The site on this thioesterase from Betaproteobacteria posed a problem of mixed chemistry. Two helical stretches and their neighboring loops offered alanines, glycines and a few larger nonpolar side chains, interspersed with exposed backbone groups and charges of both signs. A binder had to cover the greasy parts while finding partners for any polar groups it shielded from water.

Target sequence: MSDAIFTQSVEVRWADLDANQHMRHSAYADLCTHARLGWLSHHGFAGQDFARLGLGPVLFQESTDYFREVHLGERLEISLRLEAATPDYGRWKIRQDMHKADGSLAATHRVYGAWLNLAERKLAPPSAGLMAIFASLARVDFSSLPQPQYQ

Starting binder, a 73-residue minibinder: SLRYDFSDFSGSPAARRLKAWYEAFLAMVERNKDELSPETIEKYKEQLIEEAEEMAPDDPEAVELLKEGLEEI

All structures and binding outcomes here were predicted, with no affinity measurements behind them.

The starting binder used two helices. On the first, Trp21, Ala24 and Met28 lay against the target surface that included Phe45, Ala132 and Met131, while Arg31 reached the backbone of target Ala135. On the second, Tyr44 and Leu48 rested on target Met131 and Ala128, and Glu51 hydrogen-bonded to the target's Ser127 to Gly129 segment. Each round was made from, and compared with, the best design so far, called the template.

## Round 1: position 19

Swapping binder Lys19 to Arg left predicted affinity essentially unchanged. Neither side chain at this first-helix position kept a steady contact with the target, and both carried a positive charge. Elsewhere, binder Arg17 gained a salt bridge to target Asp49 and binder Met55 settled against the same aspartate, but these additions brought no net benefit. The starting design remained the template.

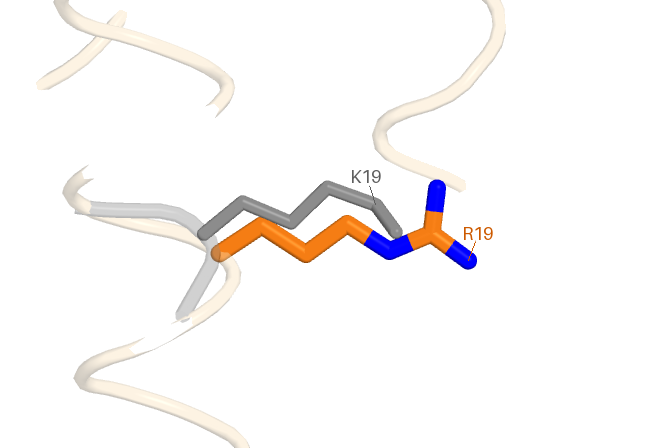
Lys19 to Arg, with the old side chain in gray and the new in orange; target residues, blue in the close-ups, are too distant to appear here. Dashes in these pictures mark polar contacts in a single prediction; a bond that most other predictions lack is treated as absent in the text.

## Round 2: position 24

Binder Ala24 to Val was expected to reduce affinity. The alanine's methyl group had rested on target Ala132 and Ser136, and with valine the complex could no longer be modelled reliably. Valine branches right beside the backbone, so it plausibly needed more room than the two closely apposed helices allowed. The swap was dropped.

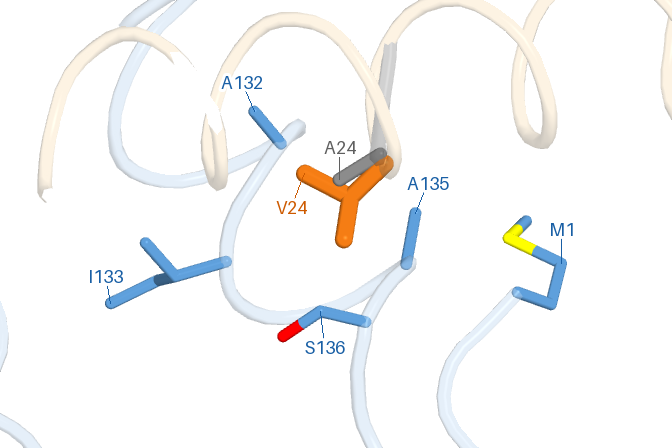
Ala24 to Val, overlaid on the earlier pose beside target Ala132, Ile133, Ala135 and Ser136.

## Round 3: position 47

Changing binder Gln47 to Glu was computed to be favorable. This second-helix residue only grazed target Ala128, both before and after it acquired a negative charge. A hydrogen bond appeared some distance away, between binder Asn32 and target Tyr89, but the local contacts did not explain the gain. The Glu47 design became the template.

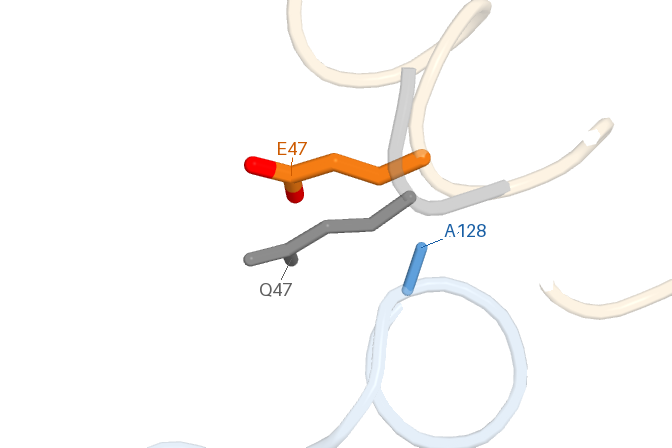
Gln47 to Glu, next to target Ala128.

## Round 4: position 25

The swap of binder Phe25 to Leu came out as unfavorable in the calculation. The phenylalanine had leaned on target Ala132 from the first helix, whereas the leucine variant had no dependable placement. Leucine is also hydrophobic, but it is smaller and lacks a flat ring. It may have covered the target less well or given less support to the binder's own packing. Phe25 stayed.

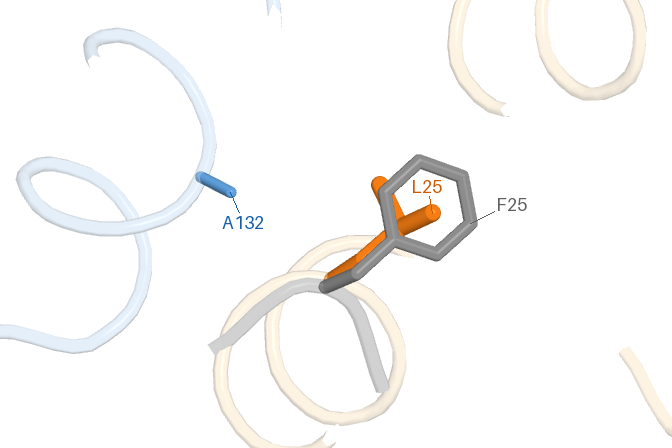
Phe25 to Leu, near target Ala132.

## Round 5: positions 24 and 54

Binder Ala24 to Phe, together with Glu54 to Ser, was expected to reduce affinity. In the template, Ala24 sat against target Ala132 and Ile133, while Glu54 on the second helix just brushed target Arg52. The variant's binding geometry was uncertain. Crowding by an aromatic ring would fit the earlier valine result, although the two swaps could not be separated here. Neither was kept.

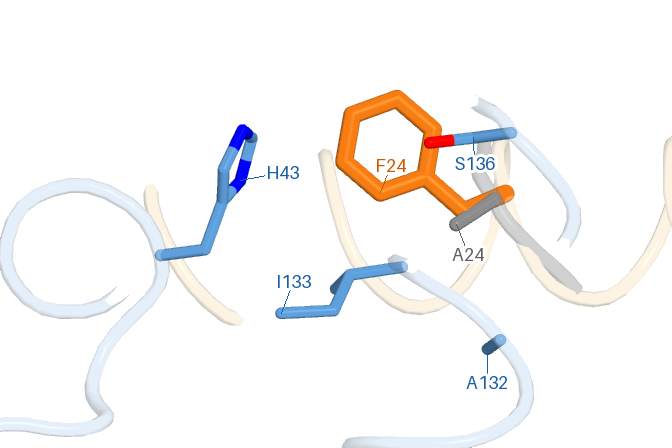
Ala24 to Phe, among target His43, Ala132, Ile133 and Ser136.

## Round 6: position 31

A reduction in affinity was predicted for binder Arg31 to Trp. In the template, the arginine formed a salt bridge with target Asp3, donated a hydrogen bond to the backbone of Ala135, and lay against Arg139 despite their like charges. Tryptophan gave no trustworthy model of the complex. It removed the possible repulsion, but also the charge and flexible reach that seemed to suit this polar edge. The template was unchanged.

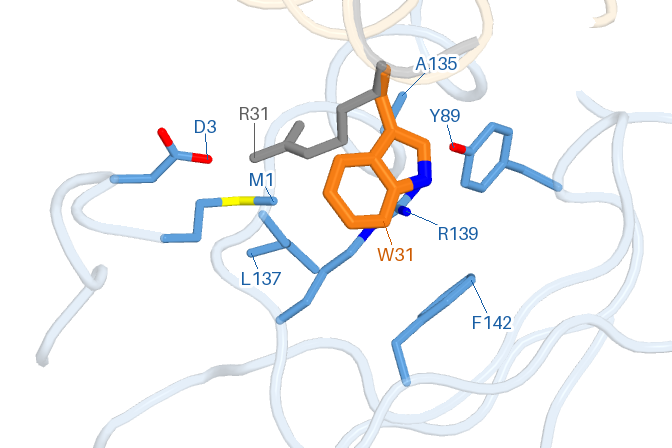
Arg31 to Trp, overlaid on the earlier pose near target Asp3, Tyr89, Ala135, Leu137 and Arg139.

## Round 7: positions 24 and 47

Combining binder Ala24 to Glu with Glu47 to Asp was computed to be strongly unfavorable. Ala24 had faced the nonpolar target pair Ala132 and Ile133, and Glu47 had made only a glancing contact with Ala128. No convincing arrangement emerged for the variant. Burying a larger, charged group at position 24 was a likely cost, though shortening the acid at 47 could have contributed. Both swaps were discarded.

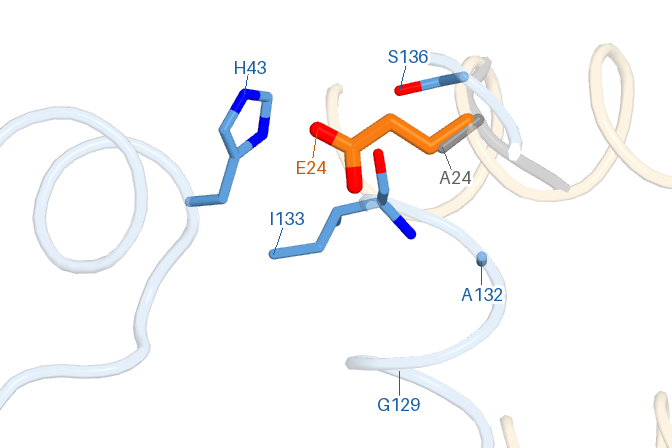
Ala24 to Glu, overlaid on the earlier pose with target His43, Gly129, Ala132, Ile133 and Ser136.

## Round 8: positions 20 and 31

Binder Ala20 to Ser and Arg31 to Lys, made together, were expected to enhance affinity greatly. Ala20 had scarcely reached target His43, whereas serine packed against it. Lys31 exchanged the arginine's contacts with target Asp3, Ala135 and Arg139 for hydrogen bonds to the backbone of Ser136 and Leu137. Its compact ammonium group may have fitted the carbonyls at the end of that target helix better than a broad guanidinium did.

The rest of the interface shifted too. Binder Arg17 gained a hydrogen bond to the backbone of target Gly44, and binder Met55 came to rest on Asp49 and Leu53. Binder Phe25 lost its contact with target Ala132, and Asn32 its bond to Tyr89. Neither swap was tested alone, so the credit belonged to the pair, and both entered the template.

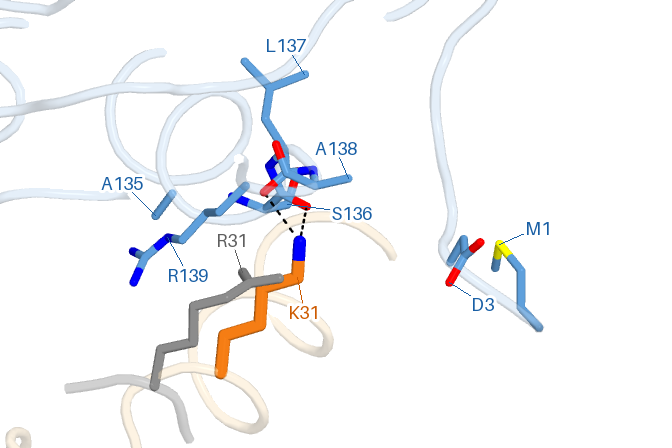
Arg31 to Lys, with target Asp3, Ala135, Ser136, Leu137 and Arg139.

## Round 9: position 32

The calculation found binder Asn32 to Asp favorable. Asparagine had been only in marginal contact with target Tyr89 and Arg139. Aspartate, nearly the same shape but negatively charged, formed a hydrogen bond to the tyrosine and a salt bridge to the arginine. Binder Lys31 now also lay against Arg139, and the new carboxylate may have made the closeness of those two positive charges easier to tolerate. Asp32 was carried forward in the new template.

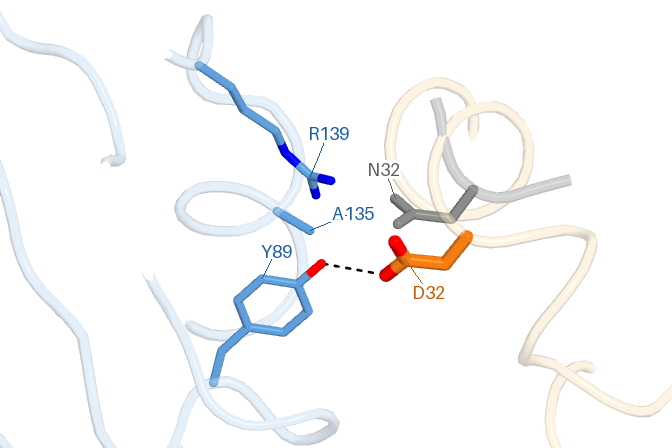
Asn32 to Asp, with target Tyr89, Ala135 and Arg139.

## Round 10: positions 20 and 44

Pairing binder Ser20 to Asn with Tyr44 to Glu was expected to reduce affinity sharply. By this stage Ser20 was hydrogen-bonded to target His43, and the ring of Tyr44 covered target Met131. The variant could not be placed with confidence. Glutamate would be a poor substitute for an aromatic ring against methionine, and the longer asparagine might have missed the serine's bonding geometry. Their shares of the loss were unresolved, and neither was adopted.

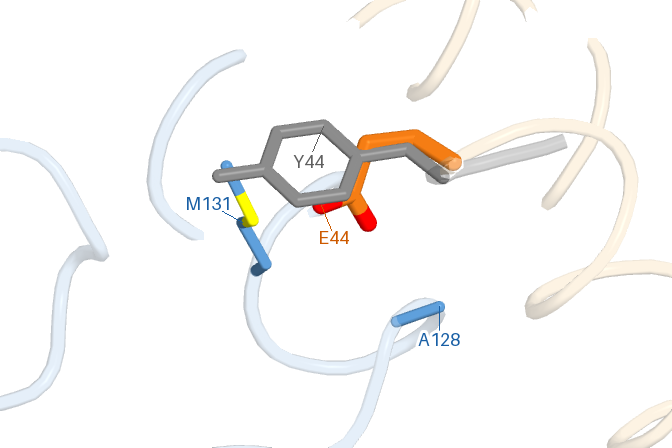
Tyr44 to Glu, near target Ala128 and Met131.

## Round 11: positions 51 and 54

Binder Glu51 to Lys plus Glu54 to Ala proved highly unfavorable in the prediction. Glu51 had packed on target Leu53 while hydrogen-bonding to Ser127 and to the backbone of Ala128 and Gly129. Glu54 had bonded to target Arg52 through its own backbone. The modelled complex became unreliable. Backbone NH groups at the start of a helix welcome a carboxylate, and lysine could not accept their hydrogen bonds, which suggested a cause without isolating it. The template stood.

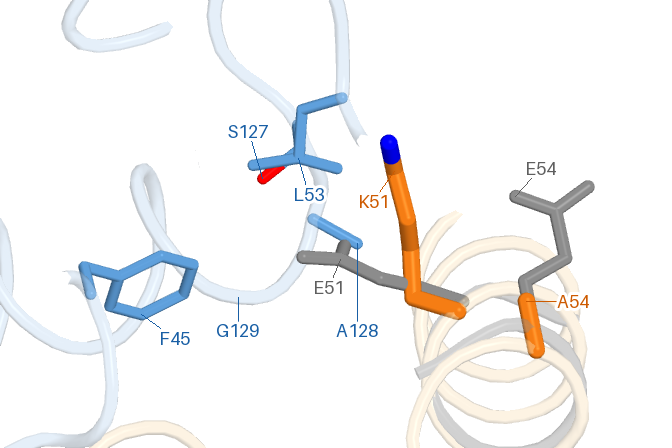
Glu51 to Lys, from the variant that also carried Glu54 to Ala, overlaid on the earlier pose with target Leu53, Ser127, Ala128 and Gly129.

## Round 12: position 51

On its own, binder Glu51 to Arg was expected to reduce affinity severely. No credible pose replaced the one in which glutamate had capped the target's Ser127 to Gly129 segment. This time a single swap accounted for the loss. Arginine probably failed because it brought a bulky, positive hydrogen-bond donor to a spot already rich in donors. Glu51 was retained.

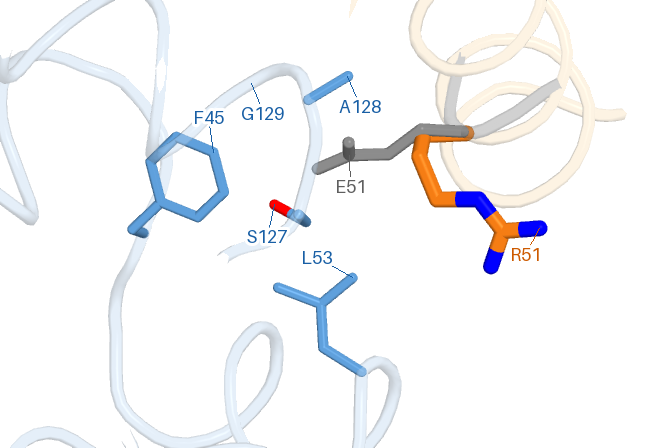
Glu51 to Arg, overlaid on the earlier pose with target Phe45, Leu53, Ser127, Ala128 and Gly129.

## Round 13: position 55

Binder Met55 to Leu was computed to be about neutral. Methionine had lain against target Asp49 and Leu53, and leucine kept the Leu53 contact while trading Asp49 for Arg52. Either medium-sized hydrophobic side chain apparently covered this patch adequately. With no clear gain, the template kept Met55.

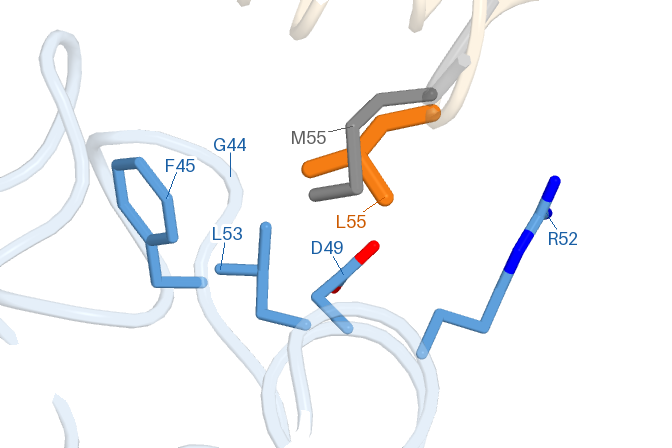
Met55 to Leu, with target Phe45, Asp49, Arg52 and Leu53.

## Round 14: position 54

Predicted affinity hardly moved when binder Glu54 was swapped to Val. The backbone hydrogen bond to target Arg52 disappeared and valine made no lasting target contact, while binder Phe25 regained its contact with target Ala132. The acid at 54 therefore seemed dispensable, which pointed further toward positions 24 and 51 as the sources of the losses in rounds 5 and 11. Valine was not carried forward.

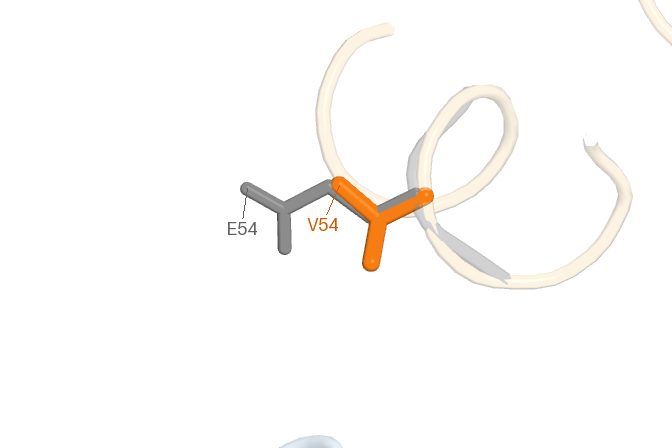
Glu54 to Val, with no target residue near enough to be drawn.

## Round 15: positions 24 and 51

A large drop in affinity was expected from binder Ala24 to Tyr combined with Glu51 to His. The template's snug contact with target Ala132 and Ile133 and its hydrogen bonds at Ser127 to Gly129 were both at stake, and the variant had no well-defined pose. Tyrosine presumably crowded the first spot, while histidine lacked the negative charge suited to the second. Either could have been responsible, and both were set aside.

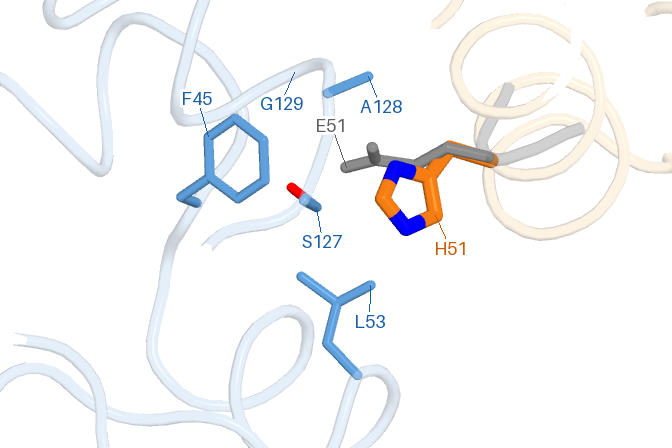
Glu51 to His, with target Phe45, Leu53, Ser127, Ala128 and Gly129.

## Round 16: positions 24 and 55

Binder Ala24 to Ile with Met55 to His was computed to be very unfavorable. Alanine had fitted against target Ala132 and Ile133, and methionine against Asp49 and Leu53, but the variant's placement was doubtful. Isoleucine repeated the branching of valine with extra bulk, and histidine put a polar ring where two aliphatic side chains had served. Their separate effects were unknown, and the template was left as it was.

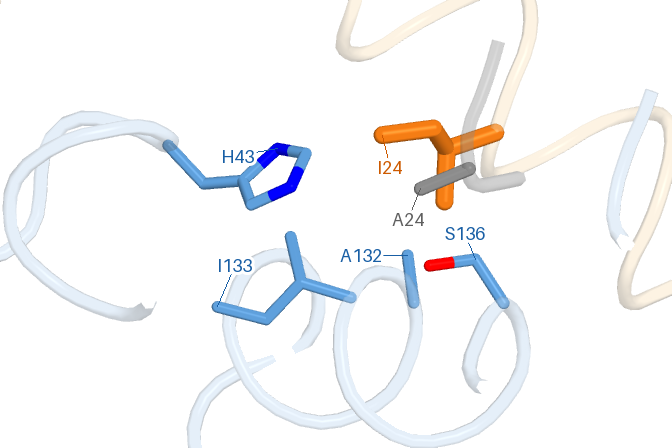
Ala24 to Ile, among target His43, Ala132, Ile133 and Ser136.

## What the predictions favored

The best design overall was the template from round 9, carrying Ala20 to Ser, Arg31 to Lys, Asn32 to Asp and Gln47 to Glu. Its interface was modelled with confidence, and it was predicted to bind far better than the starting design.

Final binder: SLRYDFSDFSGSPAARRLKSWYEAFLAMVEKDKDELSPETIEKYKEELIEEAEEMAPDDPEAVELLKEGLEEI

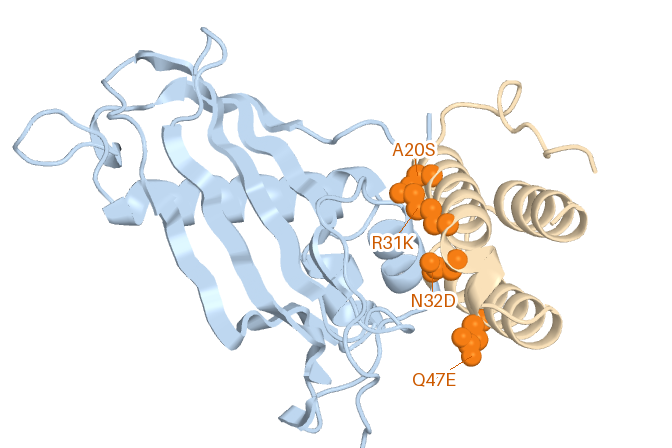
The whole final complex, with the target in pale blue, the binder in pale orange and the side chains that differ from the start as orange spheres.

The predictions favored a close nonpolar center, with a small binder residue, Ala24, against target Ala132 and Ile133. Around it, binder Trp21 covered target Phe45, Met28 and Tyr44 covered Met131, and Leu48 covered Ala128, though none of these four was tested alone. Phe was preferred to Leu at binder position 25, while position 55 accepted Met or Leu against target Leu53.

At the edges, the models favored precisely matched polar groups. Binder Glu51 supplied a carboxylate to target Ser127 and the backbone of Ala128 and Gly129, and Asp32 supplied another to Tyr89 and Arg139. Binder Lys31 reached target Asp3 and the backbone of Ser136 and Leu137, Ser20 bonded to His43, and Arg17 engaged Gly44 and Asp49. Glu was favored over Gln at 47 for unclear reasons, while positions 19 and 54 tolerated the single swaps tried.

The changes to avoid, by these predictions, were added bulk at binder position 24, a positive charge in place of Glu51 and a large aromatic at 31. On weaker evidence from paired swaps, the same went for polar or charged replacements of Tyr44 and Met55.